# Variants of a minibinder against Lactococcus Spx

The target is the regulatory protein Spx from Lactococcus.

Target sequence: MVTIITKNSSTSCRSARRWLDNHDIHYEEINISRHPFNLTRDILIQILSLEEEGLSALYGRKKKTDPKYQWLVKSLEELSLESALSFLQNHLELLCTPIIFDEKRVQLGYDSENIRKFIPKEKRRVDARRKMSHLREMELLAG

Starting binder: NSRVLYAFDLPRGTVRVWLQRGKLYAIVLGDNGVANAYEIELTEDPDEIRRLAEEAHRRFRRERQ

Folding the sequences together gives this model.
Amino acid sequence: MVTIITKNSSTSCRSARRWLDNHDIHYEEINISRHPFNLTRDILIQILSLEEEGLSALYGRKKKTDPKYQWLVKSLEELSLESALSFLQNHLELLCTPIIFDEKRVQLGYDSENIRKFIPKEKRRVDARRKMSHLREMELLAG
Amino acid sequence: NSRVLYAFDLPRGTVRVWLQRGKLYAIVLGDNGVANAYEIELTEDPDEIRRLAEEAHRRFRRERQ
């Protein structure tokens, strides 16, 4: 099951949802602007378990030097893991969105190429074959 | 200063060992996407870290039964 974490008024969140809809990928949405309590500790731990950068995967490294966020990030980084997660739940402005994940993989932000990893493997092979056939046909018509 | 120090692929899951604020954590991910984090004994010995990660993995599996 694919899950997407979103905020209101976000072009990248809309792009990610549209992409998933257009590819017939079933997903559940956690909108933290409307339902902040649905972003639980367990979900944050799951995201951390899929990401290689540790805690900074949740807020994005750019916020460490951003005058708007740098003191919140500094406060977060001084905490034990459990306290840091609780702090983040109380400062959701720090959270990078969208976050797209399932049981095996995670993506931070919308990227039209990397999001393709959420397409089922068999469907990806079929789509690749169709695209190559179409390109071959176009080349013949041009020639 | 959080950072991932080790990653272990174990039966039915993975464990990432992470240092945060002078404490070590084993972050266990099951093959169904359920995850948890366990504080483990601070050590620099890689063999001990592996042992503690495997113990956290066993604890995780017991808790899910």

All structures and binding outcomes here are computed predictions rather than measurements.

## 1. Leu29 to Arg

The starting binder is our first working design. Its Leu29, on strand 3, lies against target Ser49 and Leu50 and changes to Arg. The mutant's predicted affinity trails far behind that of the working design. No reliable pose emerges, so contacts cannot explain the drop.

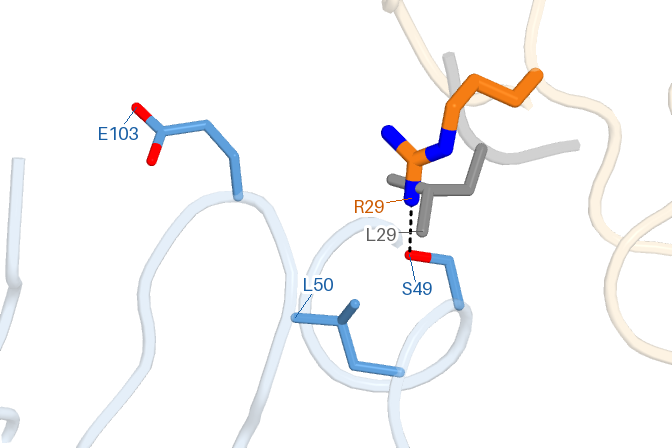
Leu29 (gray) to Arg (orange), with target Ser49, Leu50 and Glu103 in blue. These views use one predicted model apiece and draw its polar contacts as dashes; the discussion ignores those that don't recur across predictions.

## 2. Ser2 to Val, Ile27 to Val

Binder Ser2, in a loop, hydrogen-bonds to the backbone of target Leu55, while Ile27, on strand 3, touches target Ser49. The predicted effect of changing both to Val is negative. The binder's placement becomes uncertain, and we cannot separate losing a hydroxyl from shortening a hydrophobic side chain.

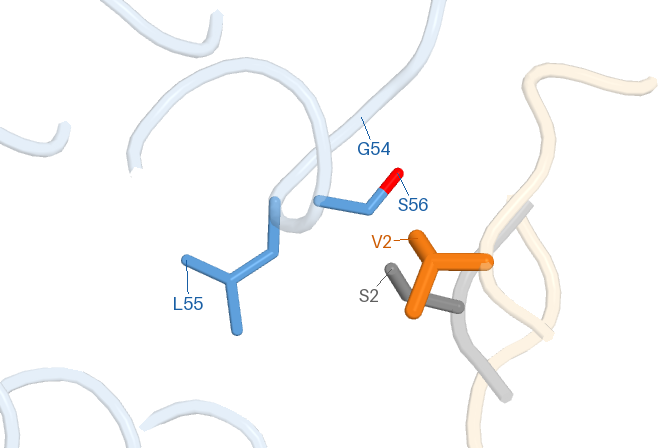
Ser2 to Val, with target Gly54, Leu55 and Ser56.

## 3. Ser2 to Gly

Now Ser2 alone changes, removing the side chain beside target Leu55. When Gly is introduced, predicted binding declines sharply. There is no dependable pose, but neither Gly nor Val has serine's hydroxyl, suggesting that its hydrogen bond matters.

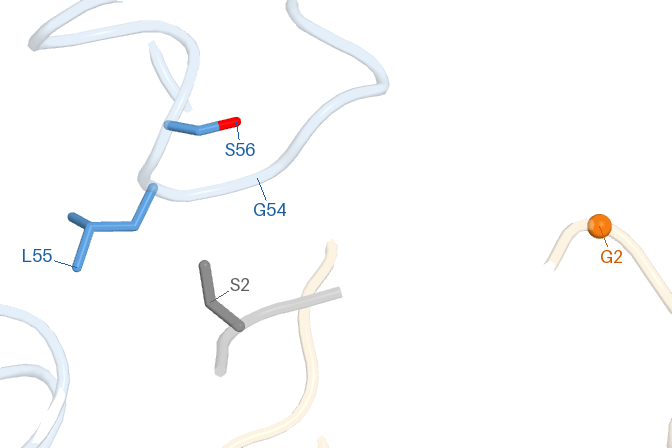
Ser2 to Gly, laid onto the working design's pose beside target Gly54, Leu55 and Ser56.

## 4. Gln20 to Asn, Ala35 to Val

Binder Gln20, on strand 2, hydrogen-bonds to the backbone of target Leu79, and Ala35, on strand 4, rests against target Ile45. With Asn and Val in their places, computed affinity falls far short of the working design's. The pose is unresolved. Shorter reach at 20 or extra bulk at 35 could be responsible.

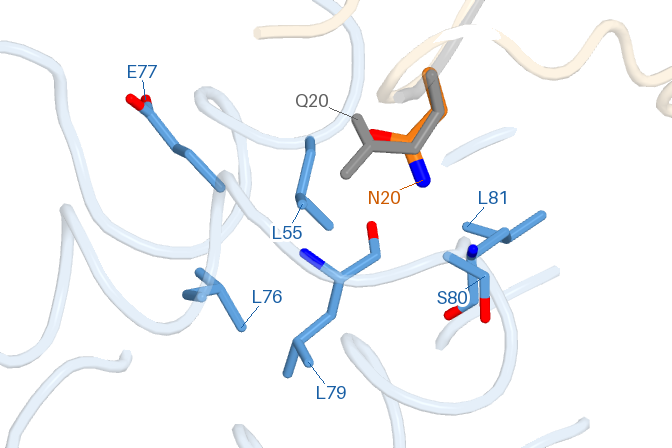
Gln20 to Asn, laid onto the working design's pose near target Leu55, Glu77, Leu79 and Leu81.

## 5. Lys23 to Leu

Binder Lys23, on strand 3, only grazes target Ser80. The modelled effect of Leu on binding is neutral. It makes no consistent target contact, so this position probably contributes little. We keep Lys23.

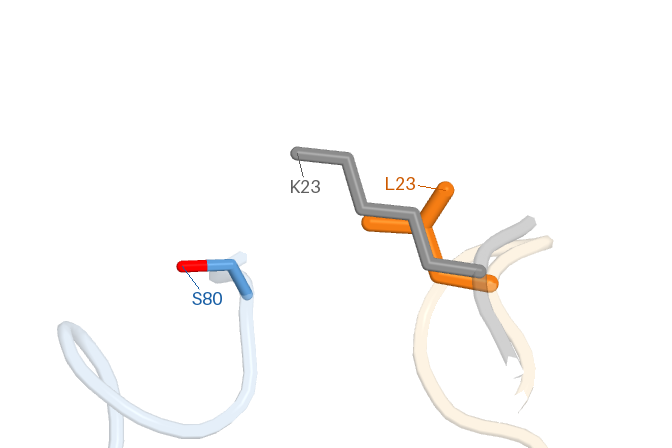
Lys23 to Leu, with target Ser80.

## 6. Trp18 to Leu

Binder Trp18, on strand 2, covers target Leu48, Gly54, Leu55 and Leu81. When Leu replaces it, predicted binding improves. Leu18 touches only target Leu81, which binder Gln20 now reaches too. A smaller hydrophobic side chain may let the strand settle more comfortably against this patch. Leu18 joins the working design.

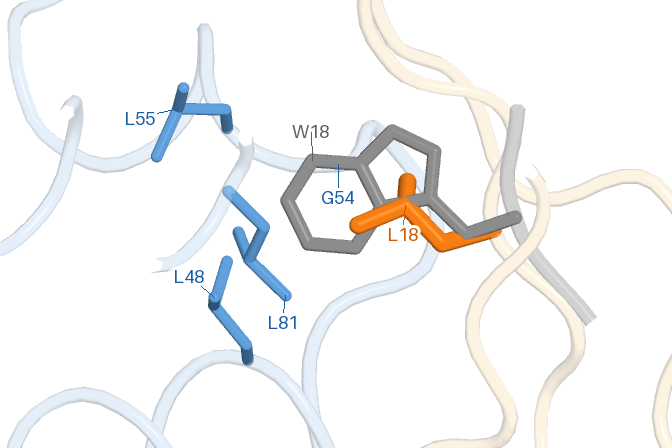
Trp18 to Leu, with target Leu48, Gly54, Leu55 and Leu81.

## 7. Ala7 to Ile, Leu29 to Arg

Binder Ala7, on strand 1, has no lasting target contact, and Leu29 lies against target Ser49 and Leu50. The predicted affinity conferred by Ile7 and Arg29 far exceeds that of the working design, and both are carried forward.

Ile7 reaches target Glu52. Arg29 preserves leucine's packing and hydrogen-bonds to target Ser49 and to the backbone at Ser49 and Glu103. Binder Arg16 gains a bond to the backbone of target Leu50, and binder Gln20 now touches target Leu55. Since Arg29 fares poorly in mutant 1, its fit apparently depends on Ile7, Leu18 or both.

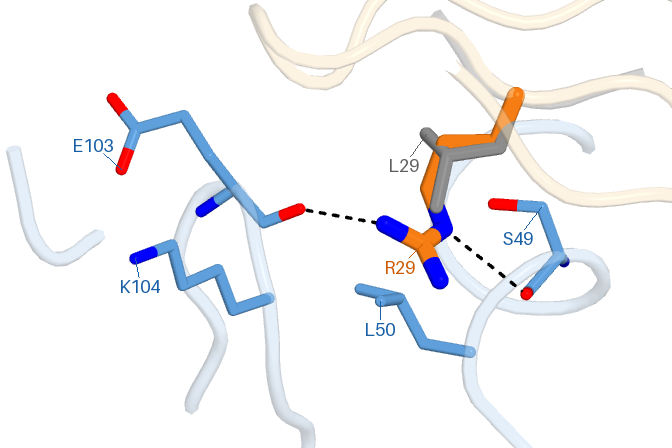
Leu29 to Arg, with target Ser49, Leu50, Glu103 and Lys104.

## 8. Ile7 to Lys, Arg21 to Tyr

Binder Ile7 touches target Glu52. Arg21, in a binder loop, lies against target Glu78 and Leu79, forming a salt bridge with Glu78 and a hydrogen bond to its backbone. The computed effect of Lys7 and Tyr21 on binding is strongly negative.

Tyr21 retains only the packing, and Lys7 finds no steady partner. Binder Ser2 and Val4 lose contact with target Leu55 and Glu52, respectively, although binder Val15, Leu18 and Gln20 gain contacts. Either change could account for the decline.

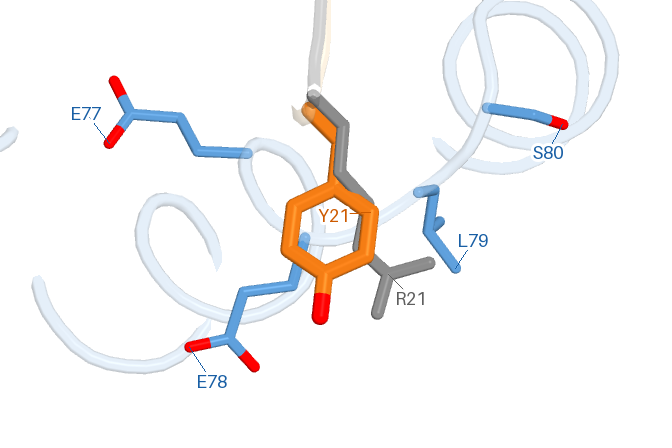
Arg21 to Tyr, with target Glu77, Glu78, Leu79 and Ser80.

## 9. Arg16 to Gln

Binder Arg16, on strand 2, lies along target Ser49 and Leu50 and hydrogen-bonds to the backbone from Ser49 to Glu51. When Gln is introduced, modelled binding declines steeply.

Gln16 still touches target Ser49 but bonds only to Glu51. Binder Ser2 and Val4 again disengage, while Leu18 and Gln20 gain contacts. Arginine's long, positively charged side chain probably suits the backbone carbonyls exposed where this target helix ends.

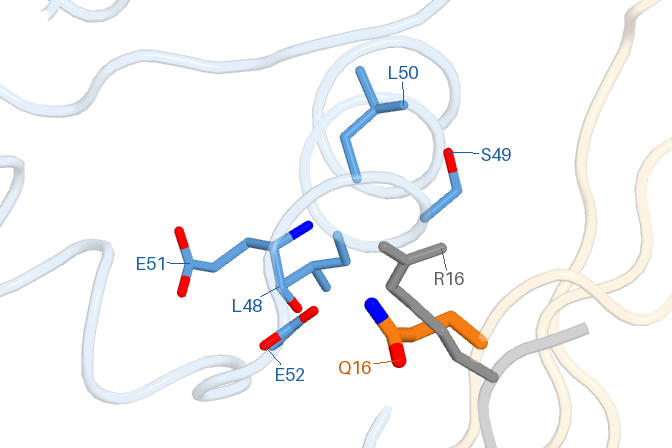
Arg16 to Gln, with target Leu48 through Glu52.

## 10. Arg29 to Trp

Binder Arg29 links target Ser49 and Glu103 while resting on Leu50. With Trp here, predicted affinity is far below that of the working design. No convincing pose forms. The rigid ring presumably cannot reproduce arginine's reach and hydrogen bonding.

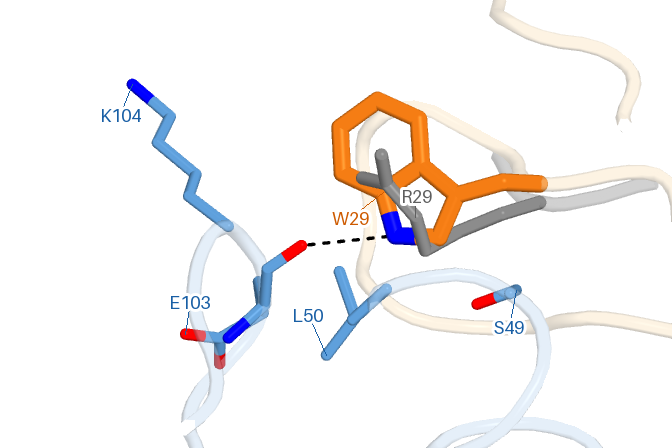
Arg29 to Trp, with target Ser49, Leu50, Glu103 and Lys104.

## 11. Leu18 to Met

Binder Leu18 sits against target Leu81. The expected effect of Met on binding is neutral. Met18 keeps that contact, though binder Arg16 loses its bond to target Leu50. Either medium-sized hydrophobic side chain seems adequate, and Leu18 stays.

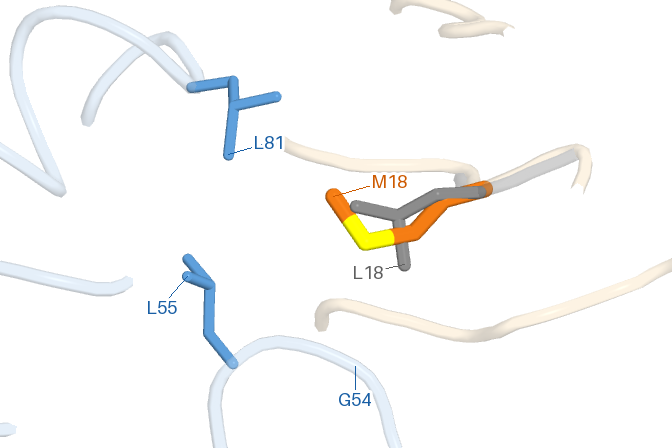
Leu18 to Met, with target Gly54, Leu55 and Leu81.

## 12. Gln20 to Phe, Arg21 to His

Binder Gln20 touches target Leu55 and Leu81 and bonds to the backbone at Glu77 and Leu79. Its neighbour Arg21 pairs with target Glu78. When Phe20 and His21 are introduced, predicted binding declines greatly.

Phe20 spreads over target Leu55, Ser80, Leu81 and Ala84. His21 takes over glutamine's backbone bonds but forms no salt bridge. Binder Ser2 leaves target Leu55, and binder Arg16 loses its bond to target Glu51. The lost charge, the added bulk or both may be the cause.

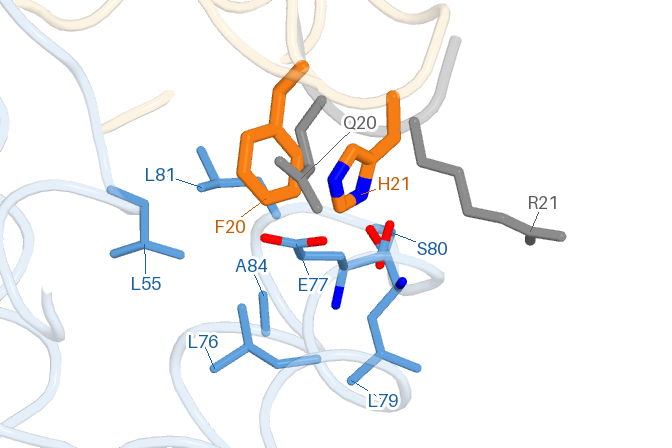
Gln20 to Phe and Arg21 to His, with target Leu55, Glu77, Leu79, Leu81 and Ala84.

## 13. Ile7 to Arg, Arg29 to Asn

Binder Ile7 meets target Glu52, and Arg29 engages target Ser49, Leu50 and Glu103. The computed affinity conferred by Arg7 and Asn29 trails the working design's by a wide margin. Without a trustworthy pose or either change tested alone, we cannot apportion the loss.

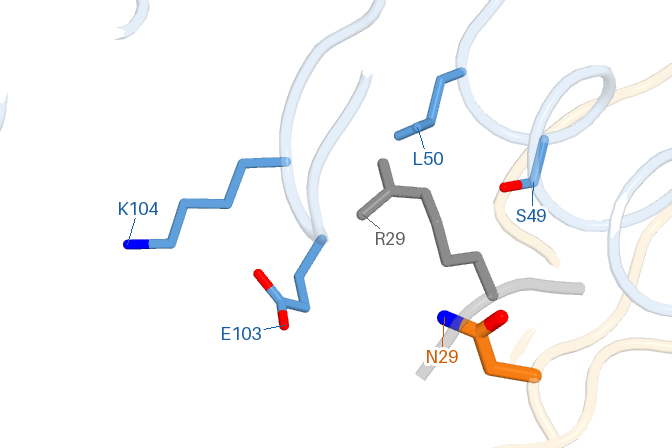
Arg29 to Asn, with target Ser49, Leu50, Glu103 and Lys104.

## 14. Arg29 to Thr

Here only binder Arg29, which spans target Ser49, Leu50 and Glu103, changes. The predicted effect of Thr on binding is severely negative. Thr29 merely touches target Ser49 and makes no hydrogen bond across the interface. Although polar, it is probably too short to stand in for Arg.

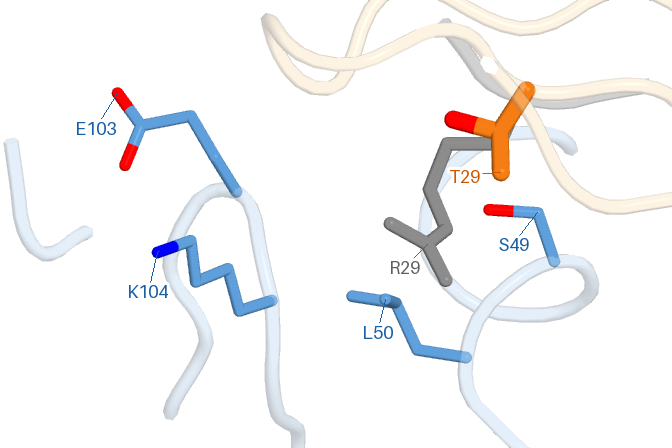
Arg29 to Thr, with target Ser49, Leu50, Glu103 and Lys104.

## 15. Asn32 to Asp, Val34 to Ser

Binder Asn32, in a loop, brushes target Glu103, while Val34, on strand 4, has no regular target partner. When Asp32 and Ser34 are introduced, modelled binding holds steady.

Asp32 still brushes target Glu103, and Ser34 just reaches target Gln46. Binder Arg29 loses its bond to the backbone of target Ser49, and binder Gly33 its bond to target Gln46, so those bonds may be dispensable. Neither change is kept.

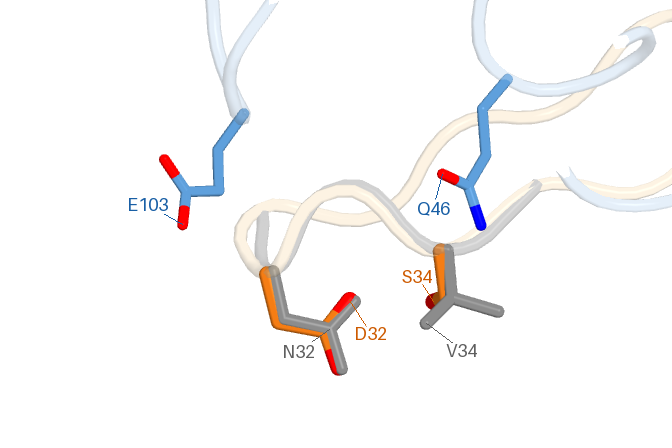
Asn32 to Asp and Val34 to Ser, with target Gln46 and Glu103.

## 16. Gln20 to Val

Binder Gln20 combines packing against target Leu55 and Leu81 with backbone bonds at Glu77 and Leu79. The predicted affinity conferred by Val roughly equals that of the working design.

Val20 touches target Leu55, Ser80 and Leu81 without those bonds. Binder Leu18 loses contact with target Leu81, and binder Arg21 loses its salt bridge. Compact hydrophobic packing may compensate, and the missing salt bridge alone seems unlikely to explain mutants 8 and 12. We keep Gln20.

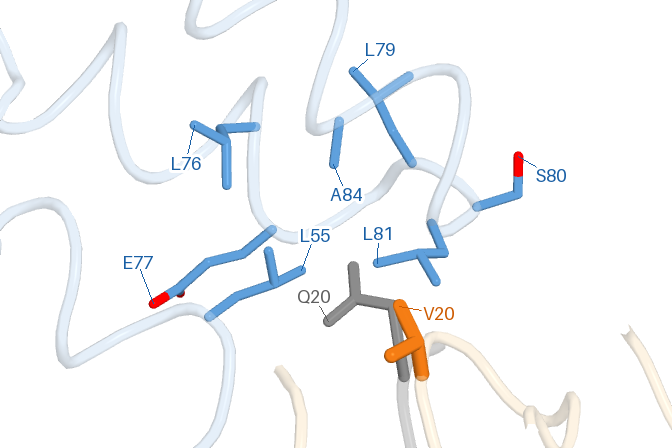
Gln20 to Val, with target Leu55, Glu77, Leu79, Ser80 and Leu81.

## 17. Arg16 to Gln, Leu18 to Met

Binder Arg16 bonds to the target backbone from Ser49 to Glu51, and binder Leu18 touches target Leu81. The computed effect of Gln16 and Met18 on binding is strongly negative.

Met18 reaches target Leu48, Leu55 and Leu81, but Gln16 bonds only to target Glu51, and binder Ser2 and Val4 disengage. Given mutants 9 and 11, losing Arg16 is the likely cause.

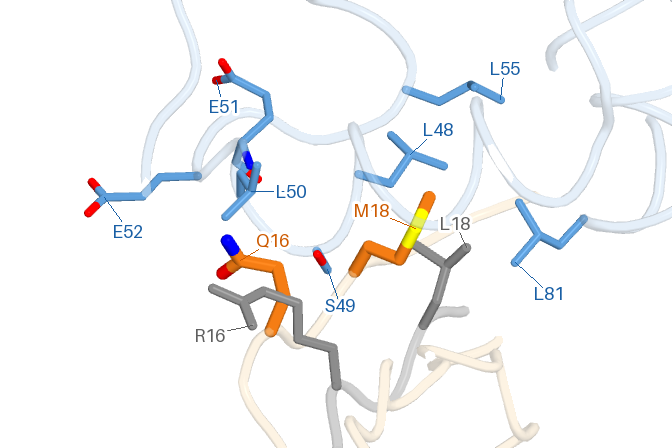
Arg16 to Gln and Leu18 to Met, with target Leu48 through Glu52, Leu55 and Leu81.

## What this target wants from a binder

The best design overall is mutant 7, which carries Ile7, Leu18 and Arg29. Its interface is modelled with confidence, and its predicted binding is far better than the starting binder's.

Final sequence: NSRVLYIFDLPRGTVRVLLQRGKLYAIVRGDNGVANAYEIELTEDPDEIRRLAEEAHRRFRRERQ

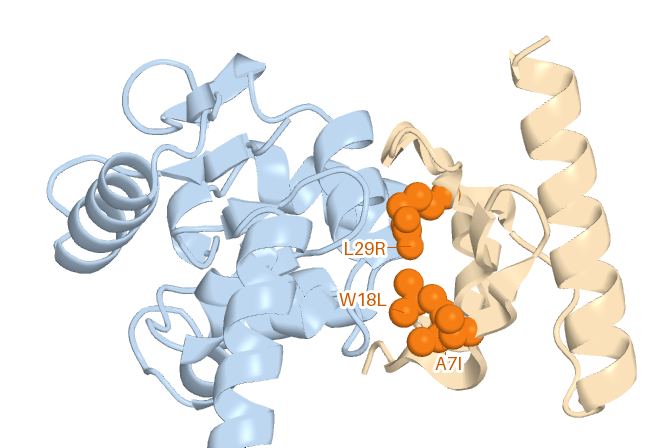
The final complex, with the target pale blue, the binder pale orange and side chains that differ from the start as orange spheres.

The predictions favor long, positively charged hydrogen-bond donors facing the target's helix end at Ser49 and Leu50. Binder Arg16 bonds to the backbone there, and binder Arg29 also reaches target Glu103. Arg29 is favored only in the design that has Ile7 and Leu18, so these three are best kept together.

Facing target Leu55 and Leu81, the predictions favor moderate size: Leu or Met at binder position 18, and Gln or Val at 20. They also favor keeping binder Ser2 beside the backbone of target Leu55. Binder Ile7 against target Glu52 and binder Arg21 against target Glu78 look worth retaining, although neither is tested alone. The peripheral binder positions 23, 32 and 34 tolerate the changes tried.

The predictions argue against Gly at 2, Gln at 16, Trp at 18, and Trp or Thr at 29. As position 18 illustrates, touching more of the target need not improve predicted binding, so judge each side chain by how the whole interface fits around it.